# Interface chemistry of a nanobody designed against a DUF35 protein

The site addressed here, on a DUF35 domain-containing protein from Alphaproteobacteria, mixes aromatic and aliphatic side chains with charged groups and stretches of strand backbone. A binder must cover the nonpolar surface without leaving buried polar groups unpaired. The binder is a nanobody, and each mutant is made from, and compared with, the best design so far. All structures and effects on binding described here are computed, not measured.

Target sequence: MKEQQSFAPEFEHFYDYARQGELRFPKCESCGRFHWYPMKRCPHCRSEKIGWGQVRRNGTLFSWTVVRHAFDPAFADRLPYMVGLVEFDDAPGVRFVTNLTGADAEAVHIGMELEPVFAASNDPHPLVTFRPARAVDRA

Starting nanobody: QVQLQESGGGLVQPGGSLRLSCAASGTFFMLIFMGWYRQAPGKERELVASILLQGLIQYAESVEGRFTISRDNVKNTLYLQMNSLKPEDTAMYYCRDELAGSWGQGTQVTVSS

Backbone model:
């Protein structure tokens, strides 16, 4: 059923950690700065010594949007859905792009505390999503 | 707003290769959830390849193994590498920002039989 899915090879370590329930982002071993997306060379100092720093705290919502239209029917079953940029105190500079779940659009706000949800083995994607750290009333 | 400009189309013989580019400019959602579509004369526009959140990639069955989607975050450019081209790949090719719902203007690919 899934045979047409793959992922970009630079995400391999991200996925390996996420399957263990660990959220990690690229962290340069030379300058110590985090970045997103994964890449071969640090965007800050150009070093090729890239490690993976673990985030252990909840994130905060930096920005978000609601997707209400899809051209291809393959994406229509997910409408409407939210995509957010999530920041982390323990990974400064990362703005992680993912789906926001567990609340309607009217219940979220910039600065809201978010917790990660790691996909079960049978979820198609994305592997890591975020939801409000506290339950919110639905509108 | 996201603005998209495709390039790299042209005329090629069967079995040949082309690399399409989609240059993006705009807001913080650039290249996050992107798709390549194509439309042949008299047919509906169809999804060819997409990059989903967190690096997931999907291909239409008709192009899997022959086409490769990729992006360059430094250049803010989405690519479609098309190998082993067939006459049925002849179409106008479009890139789309799936979050914004924006289309590029398209680039023509013609594979002569």
């Amino acid at each position: 059923m899934k045979e047409q899915q793959s992922f970009a090879p630079e995400f391999e370590h991200f996925y390996d950690y996420a399957r263990q329930g660990e959220l990690r982002f690229p962290k340069c071993e030379s300058c110590g700065r985090f970045h997103w997306y994964p890449m071969k060379r640090c965007p800050h100092c150009r070093s090729e010594k890239i490690g993976w720093g673990q985030v252990r705290r909840n994130g905060t919502l930096f920005s978000w949007t609601v997707v209400r239209h899809a051209f291809d029917p393959a994406f229509a079953d997910r409408l409407p859905y939210m995509v957010g940029l999530v920041e982390f105190d323990d990974a400064p500079g990362v703005r992680f792009v993912t789906n926001l779940t567990g609340a309607d659009a009217e219940a979220v706000h910039i600065g809201m505390e978010l917790e990660p949800v790691f996909a079960a083995s049978n979820d198609p994607h994305p592997l890591v999503t975020f939801r409000p750290a506290r339950a919110v009333d639905r509108a | 707003q996201v603005q998209l400009q495709e390039s790299g189309g042209g005329l090629v013989q069967p079995g040949g290769s082309l690399r399409l580019s989609c240059a993006a400019s705009g807001t913080f959602f650039m290249l996050i959830f992107m798709g390549w579509y194509r439309q042949a004369p008299g047919k509906e526009r169809e999804l060819v390849a997409s990059i989903l959140l967190q690096g997931l990639i999907q291909y239409a069955e008709s192009v899997e193994g022959r086409f490769t989607i990729s992006r360059d975050n430094v250049k803010n450019t989405l690519y479609l590498q098309m190998n082993s081209l067939k006459p049925e790949d002849t179409a106008m090719y479009y890139c789309r920002d799936e979050l914004a719902g924006s289309w590029g203007q398209g680039t023509q690919v013609t594979v002569s039989s």

Numbering is sequential along each chain and follows no antibody scheme. Residues belong to the nanobody unless marked as the target's.

## 1. F33Y+G55E

F33 in CDR1 rests against target F75, and G55 in CDR2 forms a backbone hydrogen bond with target A8. The mutant is predicted to bind much worse. It has no reliable pose, so contacts cannot show which mutation is responsible.

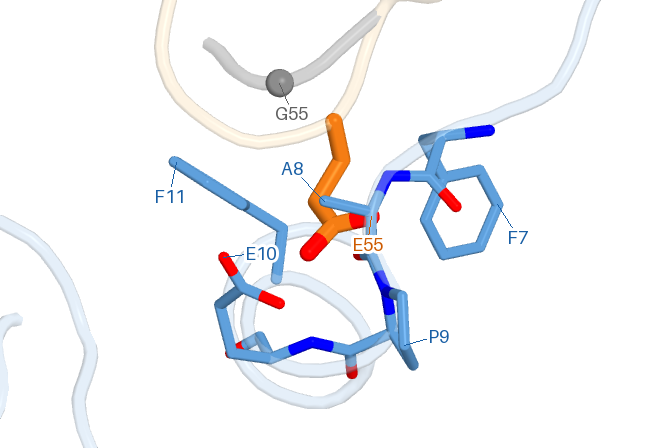
G55E laid onto the earlier pose near target F7, A8 and P9, with the old side chain gray, the new one orange and target residues blue. Only one of the repeated predictions is pictured each time, with dashes for its possible hydrogen bonds; the text counts only contacts that most of the models share.

## 2. Q58K

Q58 in CDR2 only grazes target Q5, F75 and H125. Predicted binding is essentially unchanged, and the starting design stays. K58 forms a salt bridge with target E3, but L53 and Q54 lose contact with target P126, which may offset it.

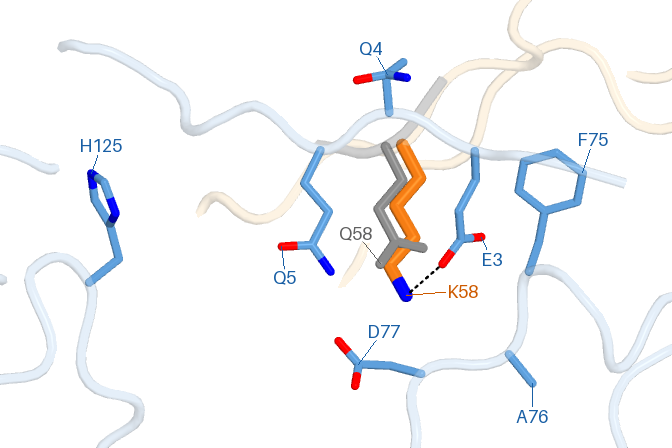
Q58K with target E3, Q5, F75 and H125.

## 3. F33Y+G55N

The ring touching target F75 again becomes tyrosine, while the glycine paired with target A8 becomes asparagine. This design is predicted to bind far worse and cannot be placed with confidence. Position 55 may lack room for a side chain, but F33Y, shared with mutant 1, could equally explain both results.

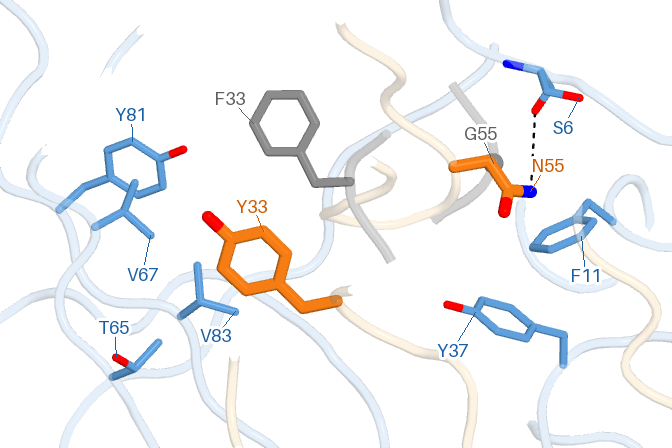
F33Y+G55N with target S6, F11, Y81 and V83.

## 4. I57T

I57 in CDR2 pairs its backbone with target S6 and lies against target A8. With threonine, the nanobody is predicted to bind worse. T57 keeps the pairing and adds hydrogen bonds to target S6, but these probably do not repay desolvation of the hydroxyl and the lost nonpolar contact.

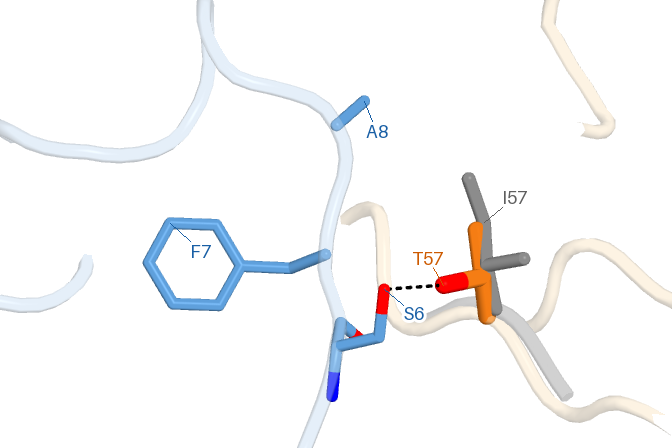
I57T beside target S6, F7 and A8.

## 5. Q54L+E98L

Q54 in CDR2 sits among target F14, F96 and P126, hydrogen bonding to target T98 and the backbone of target L127 and V128. E98 in CDR3 touches target F75. The pair is predicted to bind worse, and no dependable pose emerges. Leucine cannot make glutamine's side-chain hydrogen bonds, a plausible cost, although E98L may also contribute.

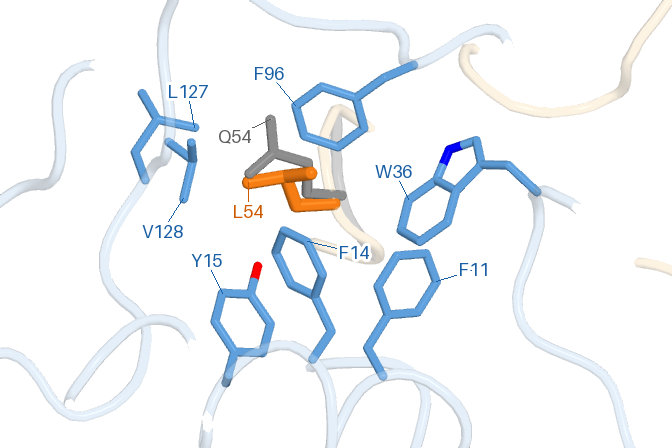
Q54L among target F14, F96, L127 and V128.

## 6. F28D+Q58K

F28 in CDR1 has no persistent target contact, and Q58 only brushes the surface. This mutant is predicted to bind better, and both mutations are carried forward. K58 forms salt bridges with target E3 and D72, while F29 settles against target W64, V83 and L85. Since Q58K alone is neutral, F28D appears to matter, by itself or together with the lysine. D28 makes no lasting contact, so its effect is presumably indirect.

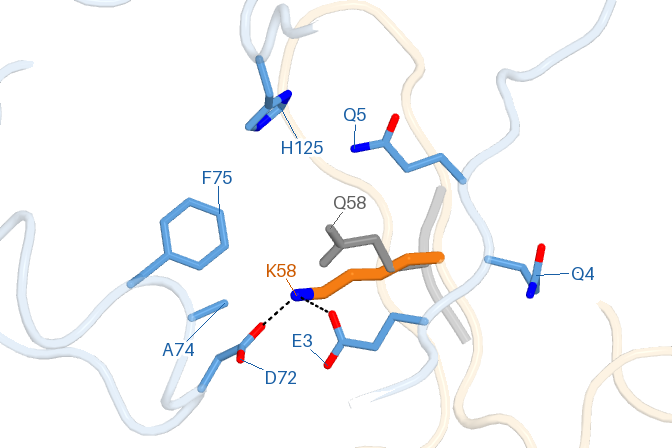
Q58K with target E3, Q5 and D72.

## 7. I32V

I32 in CDR1 leans on target V97. The valine mutant is predicted to bind better and becomes the best design so far. V32 touches the same residue, so the contacts do not explain the gain.

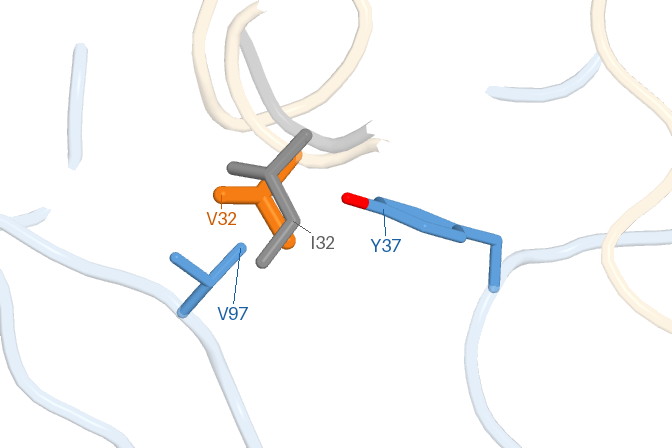
I32V beside target Y37 and V97.

## 8. F33G+Y59D

F33 contacts target F75, while Y59 in CDR2 scarcely reaches target Q4. The result is predicted to bind worse. D59 gains a backbone hydrogen bond with target Q4, but G33 holds no contact, and nanobody Y37 and W103 leave target F71. Removing the ring at position 33 may loosen this aromatic cluster.

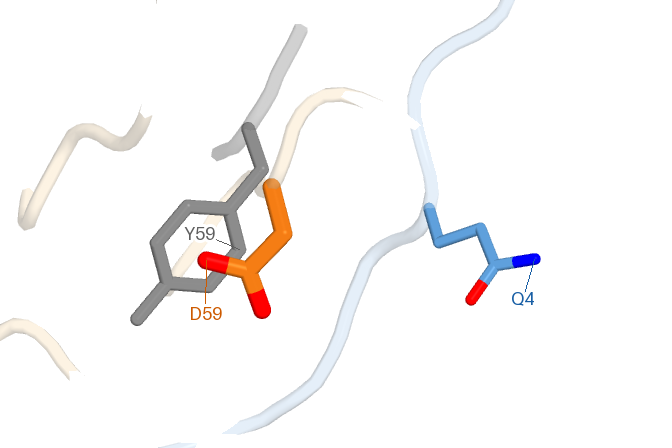
Y59D next to target Q4.

## 9. V32I+Q54E

V32 touches target V97, and Q54 hydrogen bonds to the backbone of target V97 and V128. The mutant is predicted to bind much worse, with no trustworthy pose. Restoring isoleucine undoes an earlier gain, and glutamate probably adds a penalty by placing a charge where an amide can donate hydrogen bonds.

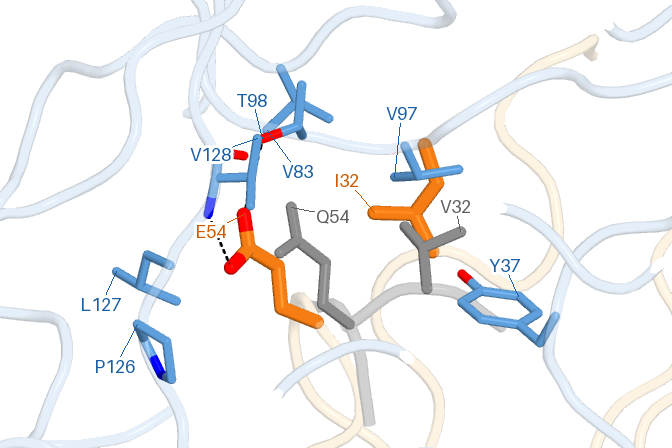
V32I+Q54E with target V97, T98, L127 and V128.

## 10. Q54F

Besides bonding to the target backbone, Q54 lies against target F96 and L127. With phenylalanine here, the design is predicted to bind worse. The ring nestles among target F11, F14, Y15 and F96, but the hydrogen bonds to target V97 and V128 disappear. Broader packing apparently does not replace them.

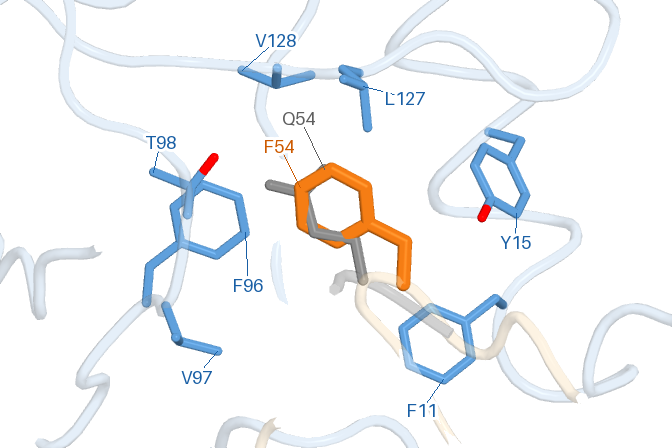
Q54F among target F11, Y15, F96 and L127.

## 11. D28N+R96N

D28 skims target F62, S63 and L85, and R96 in CDR3 lies on target F71. The mutant is predicted to bind about equally well and is not kept. N28 has no stable contact and N96 hardly reaches target F71, suggesting that neither original charge is essential.

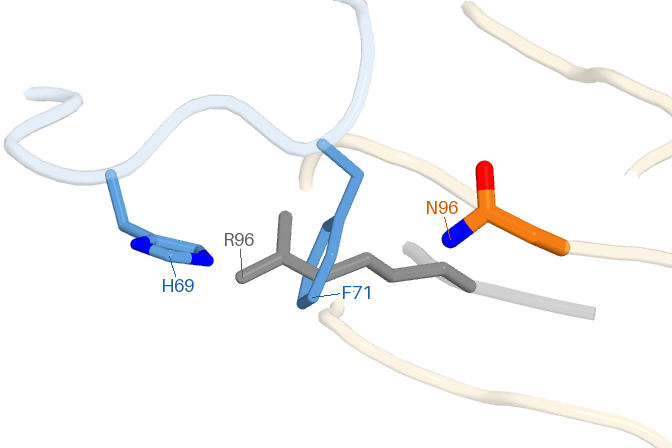
R96N near target H69 and F71.

## 12. D28F+K58F

In the best design so far, D28 is peripheral and K58 only lightly touches target Q4, Q5, A74 and F75. With both changed to phenylalanine, the nanobody is predicted to bind far worse. Neither ring finds firm packing, and F29 loses target S63 and G84. Exposed hydrophobic surface and the loss of possible salt bridges may both contribute.

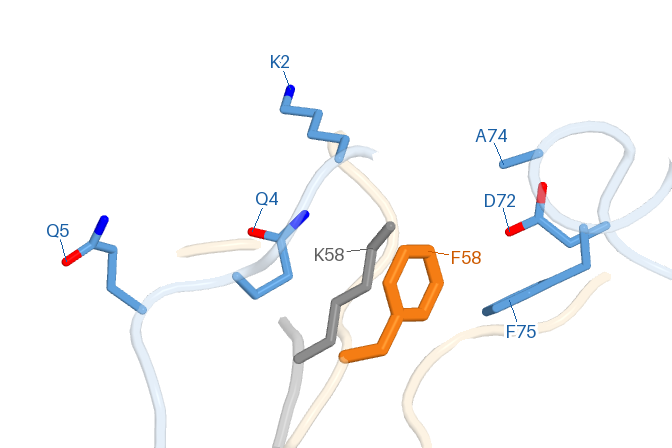
K58F with target Q4, Q5 and D72.

## 13. F29Q+L99Y

F29 in CDR1 covers the target strand segments S63–T65 and V83–L85, and L99 in CDR3 touches target V67 and V83. This combination is predicted to bind much worse. Q29 retains only target L85, while Y99 takes over much of the patch and hydrogen bonds to target S63 and W64. The tyrosine seems a poor substitute for F29, although the mutations are not tested separately.

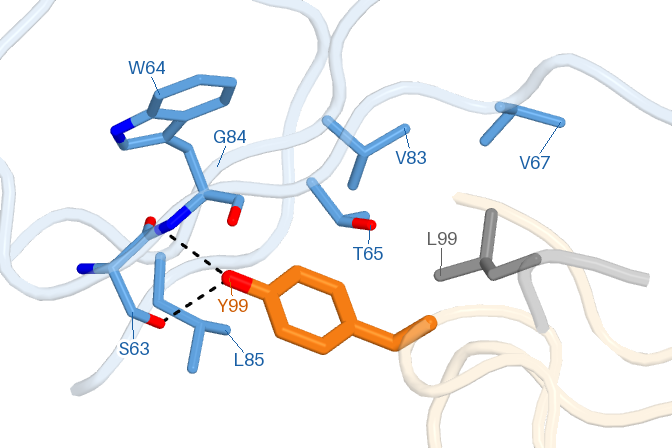
L99Y with target S63, W64, T65 and V83.

## 14. R96M

R96 rests on the ring of target F71. Methionine makes no appreciable difference to predicted binding and is not retained. M96 keeps that contact, which suggests that it does not depend on arginine's charge.

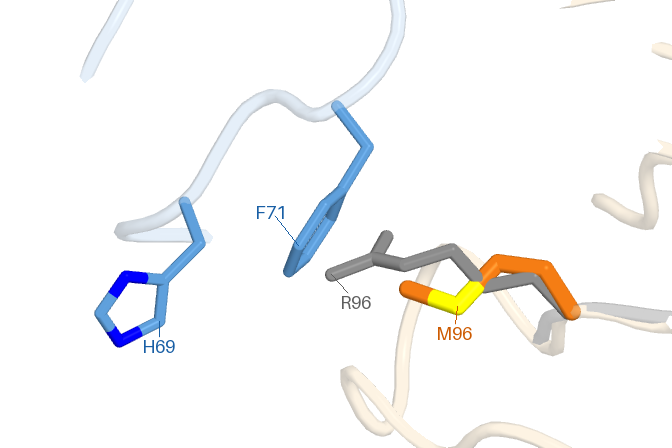
R96M near target H69 and F71.

## 15. Y59E+R96I

Y59 makes glancing contact with target Q4, and R96 lies against target F71. The mutant is predicted to bind better, and both mutations are kept. E59 pairs its backbone with target Q4, I96 stays on target F71, and M30 gains contact with target W36 and V97. Longer strand pairing may help, but D59 makes the same bond in mutant 8, and neither mutation can be credited alone.

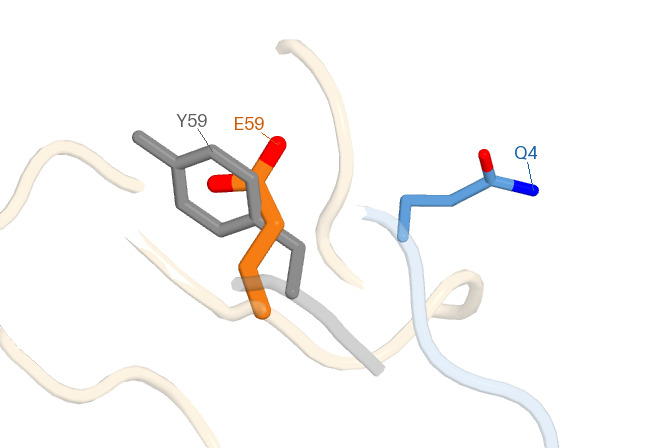
Y59E next to target Q4.

## 16. F29Y+L53I

F29 covers the patch around target W64, while L53 in CDR2 touches target V97, T98, N99 and L127. This design is predicted to bind far worse and is dropped. Y29 has no lasting target contact, whereas I53 keeps all but target N99. The patch may not accommodate the added hydroxyl, though a cost from L53I cannot be excluded.

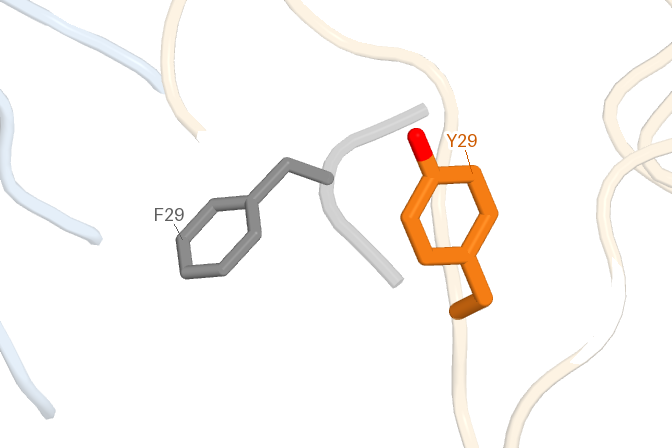
F29Y, with the earlier nanobody laid onto the new pose and no target residue close enough to draw.

## The resulting design and what the predictions favor

The best design overall is mutant 15, which carries F28D+I32V+Q58K+Y59E+R96I. It is predicted to bind far better than the starting nanobody, and its interface is modelled with confidence.

Final nanobody: QVQLQESGGGLVQPGGSLRLSCAASGTDFMLVFMGWYRQAPGKERELVASILLQGLIKEAESVEGRFTISRDNVKNTLYLQMNSLKPEDTAMYYCIDELAGSWGQGTQVTVSS

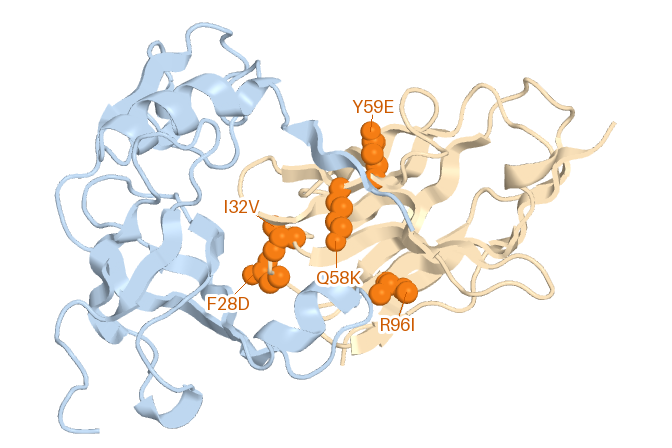
The final complex, with the target pale blue, the nanobody pale orange and side chains that differ from the start as orange spheres.

The predictions favor a binder that pairs with the target's N-terminal segment, as the backbones of G55, I57, E59 and E61 do with target A8, S6, Q4 and K2. Along this stretch, isoleucine is preferred to threonine at 57, and lysine at 58 can reach target E3 and D72. Position 54 appears to need a neutral hydrogen-bond donor such as glutamine, despite its aromatic surroundings.

Much of the remaining interface is nonpolar. The favored design places phenylalanine at 29 on the strands around target W64 and V83, valine at 32 on target V97, and phenylalanine at 33 on target F75. Leucines at 53 and 99 add packing, and nanobody Y37, I96 and W103 surround target F71. Position 96 tolerates varied side chains, and peripheral position 28 seems best kept polar.

The predictions argue against trading nonpolar packing for extra hydrogen bonds at 57, or hydrogen bonds for extra packing at 54. On the less direct evidence of paired mutations, they also disfavor replacing F29, F33 or G55, and placing aromatic rings at 28 and 58, where they find little to pack against.